# Tuning a minibinder against an SRPBCC family protein

The target is an SRPBCC family protein from Actinomycetota.

Target sequence: MAEFTNEILIDAPAREVWAVVGAAERQAEWFPGMVSSTVEDGIRTIGTAAGGFLLEKILSVDHEQMRFEYTITGPLQFEHHLGSLQVESEGGSSRVSYRQEIRPEALTYALRAATGDALFGLKDLVETGTYSRGFQPANGG

Starting binder: SEDALFKLISFMIEFTYLLMKGKFDDAIKLAKEFVKKYPNLIPFVKDFLKALIRVIANDDDDYKFGDVDNDDVIDAIEKALELLDEIEENQ

Here is the predicted structure of the unmutated complex.
Amino acid sequence: MAEFTNEILIDAPAREVWAVVGAAERQAEWFPGMVSSTVEDGIRTIGTAAGGFLLEKILSVDHEQMRFEYTITGPLQFEHHLGSLQVESEGGSSRVSYRQEIRPEALTYALRAATGDALFGLKDLVETGTYSRGFQPANGG
Amino acid sequence: SEDALFKLISFMIEFTYLLMKGKFDDAIKLAKEFVKKYPNLIPFVKDFLKALIRVIANDDDDYKFGDVDNDDVIDAIEKALELLDEIEENQ
């Protein structure tokens, strides 16, 4: 089973970063290709720029530890998936770790790039108030 | 549409497995046939291909993309991107 973690340093206090990261509904503000994120009764519905949607179960949102975990439950079925975001204070700045577990393993490469790009989007949003909205094909990187 | 998302994910899986097996001509052909059938998905396919290059190019010495040479994988992906650019120009 493939797993990986992307990390980024954000020049802002951890609680400011967590105000964004810990609000699952706000992920569409910083995750490229996610056009909507709505949560009802612990189930998140994500609209994608390619069309369609993904359903996710929110496994935990730990406001004291600044950790958010979720898993895709459908309608597209994966053999396994776990997404985990962790925010930590680091000398007046913040470290954000975005961990993914996914099967089939072929998806790890696309997911590594997507979550790495997302962390840059998060950094831009928090540090400048500027963020990507909607899909931005061929403009990443 | 849900069909578009499913087809894109299925393409991504199959394309990547072909690259991991060193079946580069087959992977390029798959990408060509996919975008000709679903031209509205060209931007998403191009983003996926660029994402693959970015991940593969930035890996440390211990990384292997299957049992194939990473430079050969990158070359195949770049060929696929060139082909997609040509398809877009001739639409």

All structures and binding outcomes here are computed predictions, not measurements.

## 1. I13L and L52E

Would dropping this mutant mean missing a better binder?

Result: No, predicted binding declines sharply. Binder Ile13, in helix 1, packs against target Pro104 and Leu107, and binder Leu52, in helix 3, against target Tyr109. The mutant has no reliable pose, but reshaping one hydrophobic contact and charging another could both be costly.

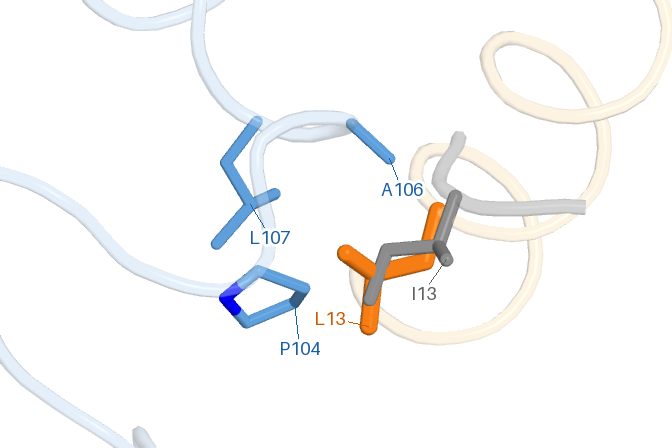
I13L near target Pro104, Ala106 and Leu107, with the old side chain gray, the new one orange and target residues blue. Dashes in these pictures mark polar contacts in a single prediction; a bond that most other predictions lack is treated as absent in the text.

## 2. E2D, L5E, F44Y and R54N

Do these mutations raise, lower or preserve binding?

Result: They greatly lower predicted binding. The original residues hydrogen-bond to the target's Phe53 backbone (Glu2), pack against its Leu54 (Leu5) and its Ala49 and Ala50 (Phe44), and form a salt bridge with its Asp117 (Arg54). With all of them changed and no trustworthy pose, none can be singled out.

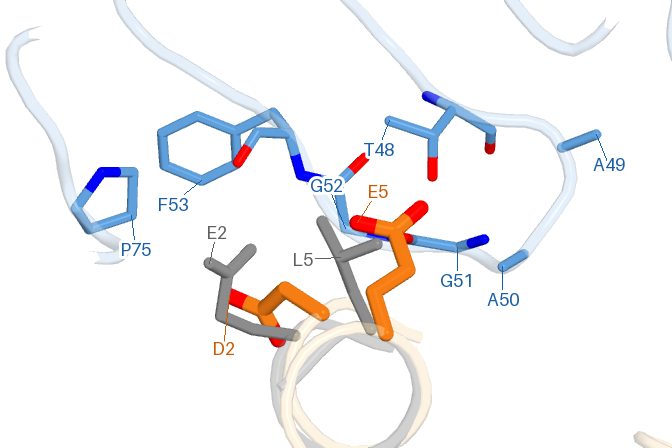
L5E and E2D, laid onto the earlier pose, near target Thr48 through Phe53 and Pro75.

## 3. T16I, P43A, D47Q and L52Y

Would the binder hold on more firmly with these mutations?

Result: Yes, the prediction is firmer binding, and this becomes the running best. The pose shifts. Binder Ile16 keeps threonine's contact with target Tyr109 but leaves Ala106, while binder Tyr52 rests on target Ala113 instead of Tyr109. Binder Gln47 grazes target Pro32 and Pro137, and Ala43, like the proline before it, has no steady contact. Removing a proline may also stabilize helix 3.

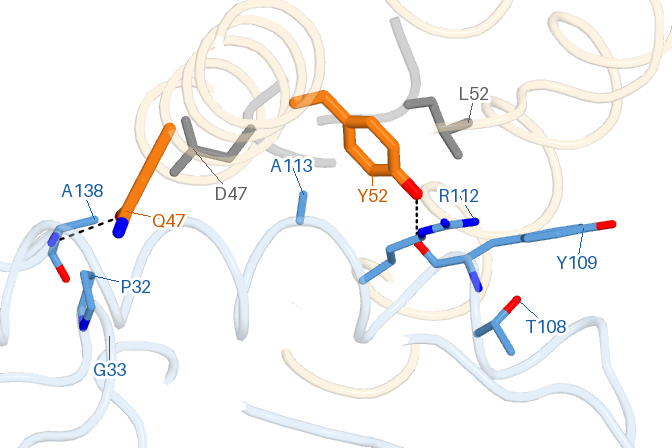
D47Q and L52Y near target Pro32, Tyr109, Arg112 and Ala113.

## 4. A4I and Q47Y

Will this pair let the binder engage more strongly?

Result: No, it is expected to engage far less strongly. Binder position 4 remains at the fringe by target Ala50. Binder Tyr47 goes well beyond glutamine's light touch, packing against target Pro32 and Phe135 and hydrogen-bonding to Asp117. But the binder's Ser1 and Glu2 lose hydrogen bonds to the target backbone, so the local gain may have a distant cost.

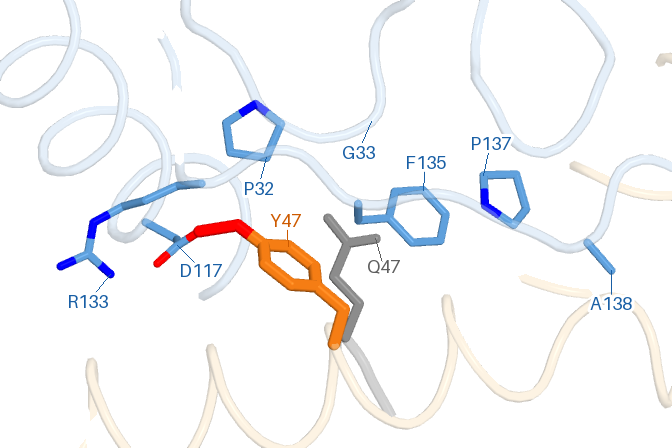
Q47Y near target Pro32, Asp117 and Phe135.

## 5. I16T

How would affinity compare if only this mutation were made?

Result: Predicted affinity is much lower. Both residues touch target Tyr109, but with threonine the binder's Ile13 loses that ring and its Ser1 loses a backbone hydrogen bond. This lone reversion shows that Ile16 matters to mutant 3, probably because a larger, less polar side chain covers the ring better.

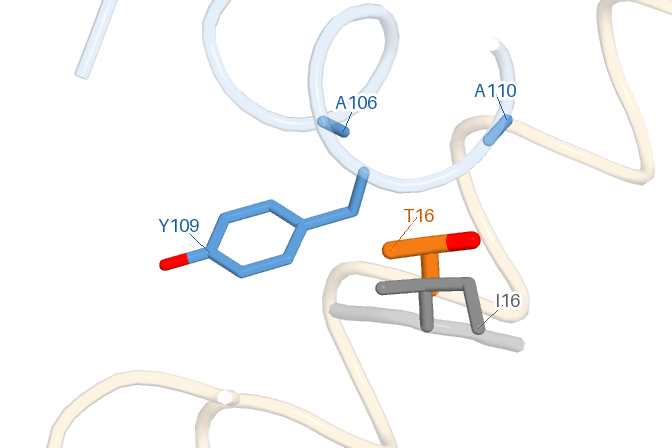
I16T near target Ala106, Tyr109 and Ala110.

## 6. A4K and V55T

Is binding better after these mutations, or not?

Result: Not in the model, where it is far worse. Binder Lys4 only grazes target Ala50, as alanine does. Binder Val55 sits on target Ala113 and Gly116, whereas Thr55 meets Arg112 instead. A hydroxyl may suit that flat, nonpolar patch poorly, though the binder's N-terminal hydrogen bonds also disappear.

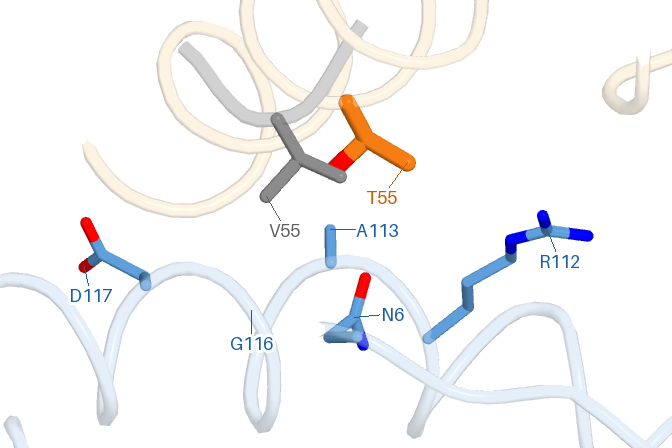
V55T near target Arg112, Ala113 and Gly116.

## 7. I13S, F44R, R54F and K64A

Would skipping this mutant mean overlooking a better binder?

Result: No, computed binding drops steeply, with no dependable pose. Binder Lys64 has no steady contact to lose. The others give up hydrophobic side chains facing target Ala106 and Tyr109 (Ile13) and target Ala49 and Ala50 (Phe44), plus the charge paired with target Asp117 (Arg54). Any of these could hurt.

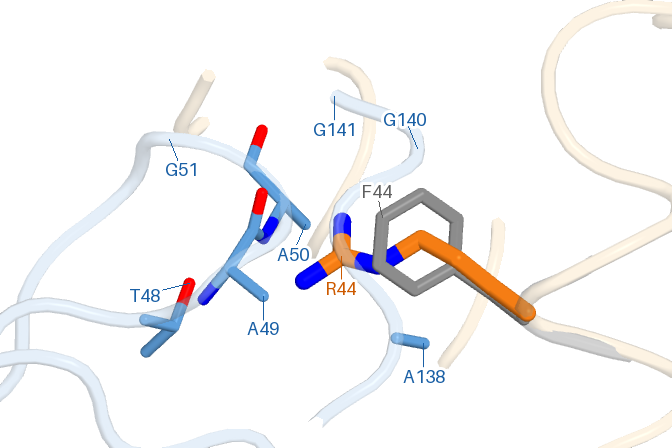
F44R, laid onto the earlier pose, near target Thr48, Ala49 and Ala50.

## 8. E2N and N58Y

Does binding rise, fall or hold with this pair?

Result: Predicted binding rises, giving a new running best. Binder Asn2 keeps glutamate's hydrogen bond to the target's Phe53 backbone and touches Gly52 in place of Pro75. Binder Tyr58, like asparagine, packs against target Phe120, but its aromatic ring is plausibly the better partner. The credit stays shared.

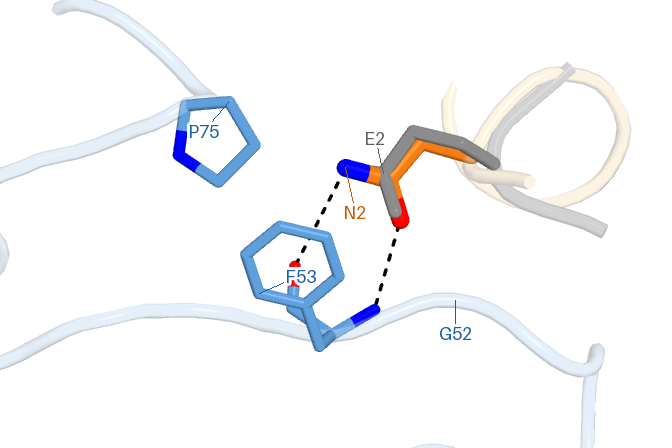
E2N near target Gly52, Phe53 and Pro75.

## 9. L8T

Would this mutation give the binder a firmer hold?

Result: No, the modelled hold is about as firm as before, and Leu8 stays. Binder Thr8 packs against target Ala50, which leucine only brushes, while binder Asn2 loses target Gly52. Closer contact at this edge seems to add little.

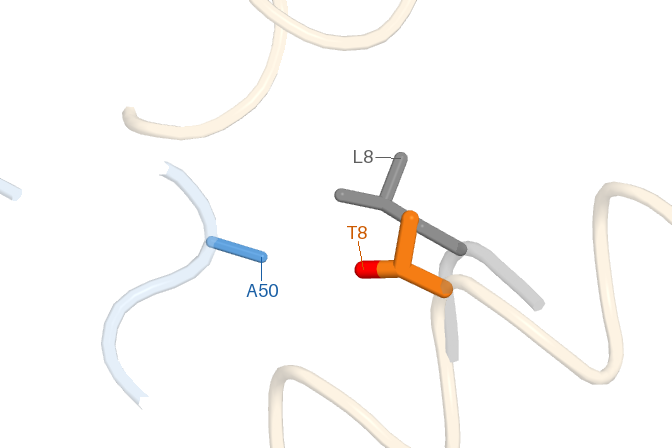
L8T beside target Ala50.

## 10. I16E and D62N

Will these mutations strengthen engagement with the target?

Result: Yes, stronger binding is predicted, and both enter the running best. Binder Glu16 retains the packing on target Tyr109 and adds a salt bridge to Arg112. Its carbon stem can apparently stand in for isoleucine while its tip reaches the charge. Binder Asn62 gives up aspartate's faint contact with that arginine. Elsewhere, binder Tyr17 joins target Tyr109, and binder Tyr58 hydrogen-bonds to the target's Leu9 backbone.

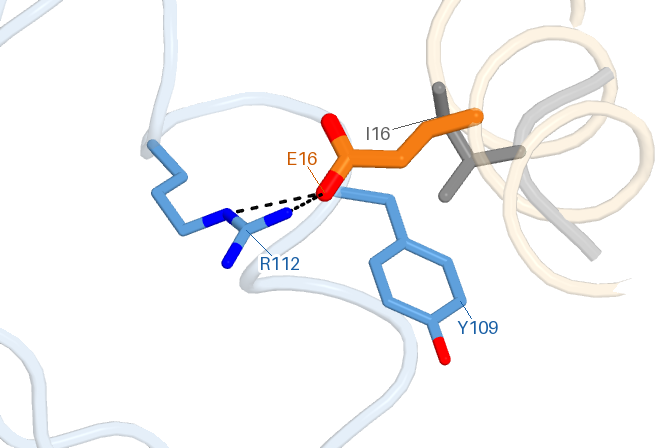
I16E near target Tyr109 and Arg112.

## 11. F6Y and F65K

How would affinity compare with just these two changes?

Result: Computed affinity is lower. Binder Phe6 packs against target Pro75 and Leu76; tyrosine gains a hydrogen bond to the Leu76 backbone but leaves the proline. Binder Lys65 loses phenylalanine's slight contact with target Arg112, perhaps through charge repulsion. Helix 1 also loses packing on target Tyr109 and Ala110.

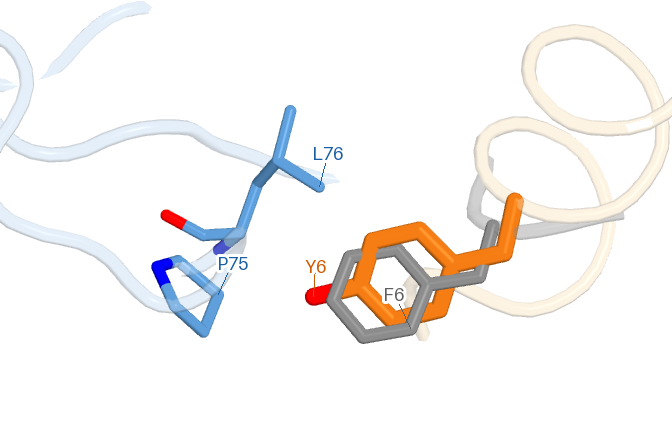
F6Y near target Pro75 and Leu76.

## 12. L5V and K64Q

Does this pair improve binding, or not?

Result: No, predicted binding is worse. Binder position 64 keeps its backbone hydrogen bond to target Arg112. Binder Leu5 spans target Thr48 and Leu54, while the shorter valine touches Thr48 and Gly52. Losing the leucine partner is a likely cause, though the mutations are not separated.

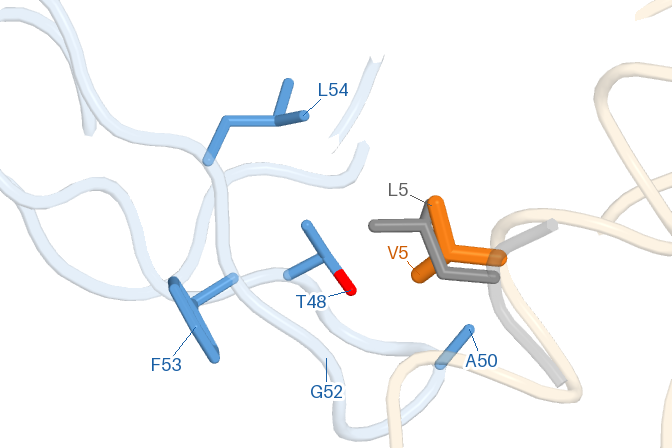
L5V near target Thr48, Gly52 and Leu54.

## 13. A4V and E16D

Would leaving this pair out cost us a better binder?

Result: No, modelled binding declines. Binder Val4 stays marginal at target Ala50. Binder Asp16 still touches target Tyr109 but loses the salt bridge to Arg112. Aspartate has glutamate's charge with one less carbon, suggesting that reach matters.

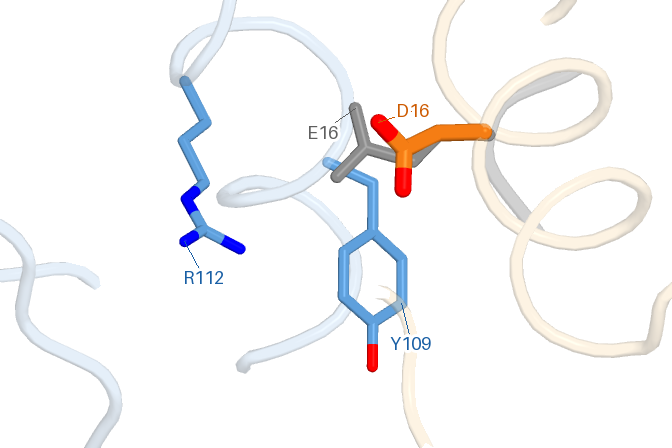
E16D near target Tyr109 and Arg112.

## 14. Y63F

Does this mutation raise, lower or preserve binding?

Result: It raises predicted binding and joins the running best. In the binder's loop, Tyr63 packs against target Arg112 and hydrogen-bonds to the Ala113 backbone. Phenylalanine gives up that bond and packs against both residues. Burying a hydroxyl means stripping away its water, and here the bond may not repay that cost.

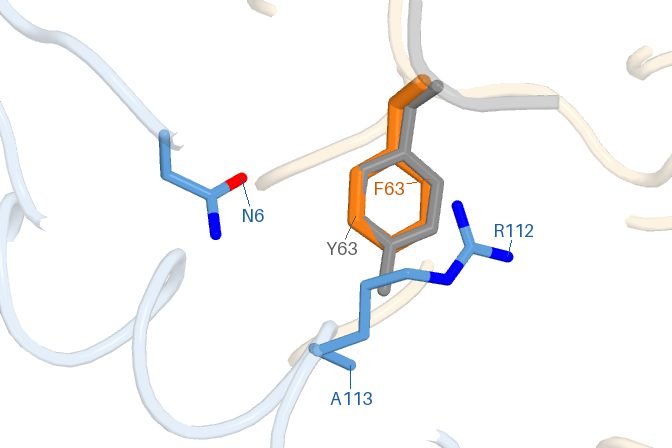
Y63F near target Asn6, Arg112 and Ala113.

## 15. L8F and E16T

Would these mutations tighten the binder's grip?

Result: No, the predicted grip is weaker. Binder Phe8 loses leucine's light contact with target Ala50. Binder Thr16 touches target Ala106 and Tyr109 but cannot form the Arg112 salt bridge. The binder's Ile13 and Tyr17 also leave target Tyr109, consistent with a poorer fit around that ring.

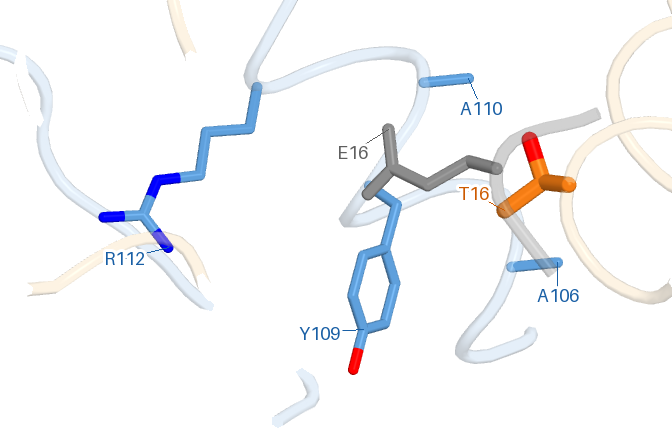
E16T near target Ala106, Tyr109 and Arg112.

## 16. M12L, I13V, Y17L and A51N

Will this set let the binder engage more strongly?

Result: No, far weaker binding is expected. Binder Leu12 loses methionine's contact with target Ala110, and binder Val13 keeps target Ala106 but loses Tyr109, which binder Leu17 still touches. Binder Asn51 trades packing on target Ala113 for a hydrogen bond to Asp117. That bond seemingly cannot offset the thinner packing.

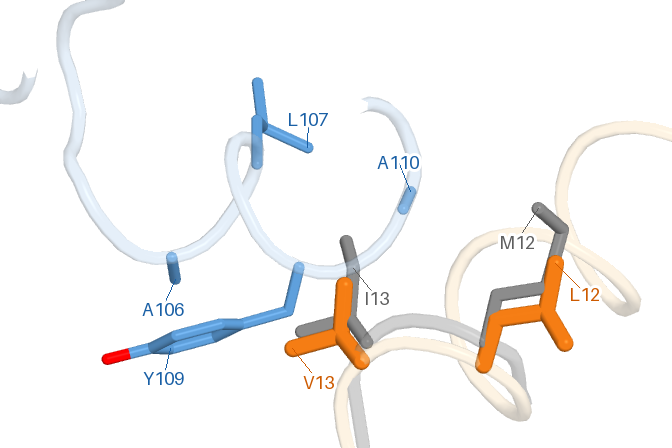
I13V and M12L near target Ala106, Tyr109 and Ala110.

## 17. I9V and E16T

How would this version's affinity compare with the running best?

Result: Modelled affinity is much lower, and the pose shifts. Binder Val9 packs against target Leu76, which isoleucine only skims. Binder Thr16 again forfeits the salt bridge to target Arg112, and binder Arg54 leaves target Phe120. The drop exceeds mutant 15's, so the accompanying mutation probably matters too.

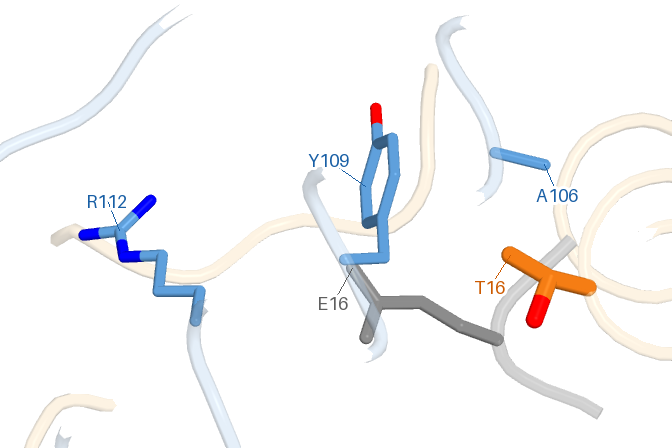
E16T near target Ala106, Tyr109 and Arg112.

## 18. N2I, M12Y, I13W and Y58T

Is binding any better with these mutations?

Result: No, it is predicted to be far worse, and no credible pose emerges. Large rings at binder positions 12 and 13 may crowd target Ala106, Tyr109 and Ala110. Binder Ile2 lacks a polar side chain for the target's Phe53 backbone, and Thr58 lacks the ring that spans target Ile8 and Phe120.

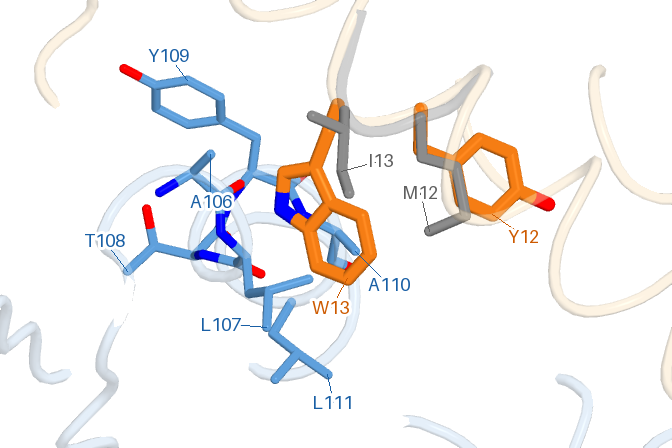
I13W and M12Y, laid onto the earlier pose, near target Ala106 through Leu111.

## 19. M12Q, I13V, E16T and F44V

Would passing over this mutant mean missing a better binder?

Result: No, predicted binding falls sharply. Binder Gln12 only grazes target Ala110, and binder Val13 moves from target Ala106 and Tyr109 to Leu107. Binder Thr16 lacks the salt bridge, while Val44 keeps target Ala49 and Phe135 but loses Ala50. These losses probably add up.

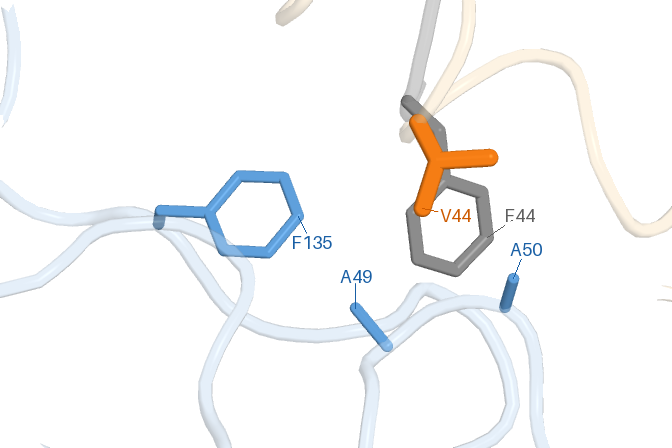
F44V near target Ala49, Ala50 and Phe135.

## What this target wants

The best design is mutant 14, carrying E2N, T16E, P43A, D47Q, L52Y, N58Y, D62N and Y63F. It is predicted to bind far better than the start, with a confidently modelled interface.

Final binder: SNDALFKLISFMIEFEYLLMKGKFDDAIKLAKEFVKKYPNLIAFVKQFLKAYIRVIAYDDDNFKFGDVDNDDVIDAIEKALELLDEIEENQ

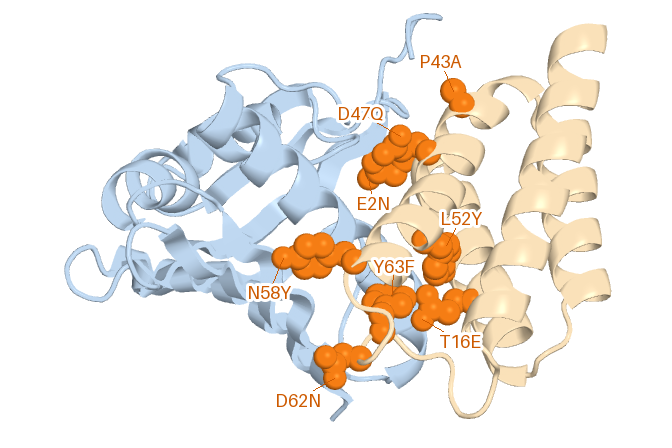
The final complex, with the target pale blue, the binder pale orange and side chains that differ from the start as orange spheres.

Along target Ala106 to Arg112, the predictions favor hydrophobic cover from the binder's Met12, Ile13, Tyr17 and Met20. Binder position 16 does best with a glutamate long enough to lie on target Tyr109 and reach Arg112. Binder position 63 prefers phenylalanine to tyrosine.

Farther along the same target helix, they favor the binder's Ala51, Tyr52 and Val55 over Ala113 to Asp117, its Arg54 and Gln47 as polar partners for Asp117, and its Tyr58 against Phe120. At the target's Thr48 to Leu54 stretch and nearby Leu76, they favor the binder's hydrophobic Leu5, Phe6 and Phe44, with Asn2 bonding to the Phe53 backbone.

The predictions argue against short side chains at binder position 16, against replacing Ile13, and against shrinking or charging the hydrophobic anchors, although much of this evidence comes from combined mutations. Changes at the peripheral binder positions 4 and 8 bring no predicted gain, and an added hydrogen bond is no guarantee of one.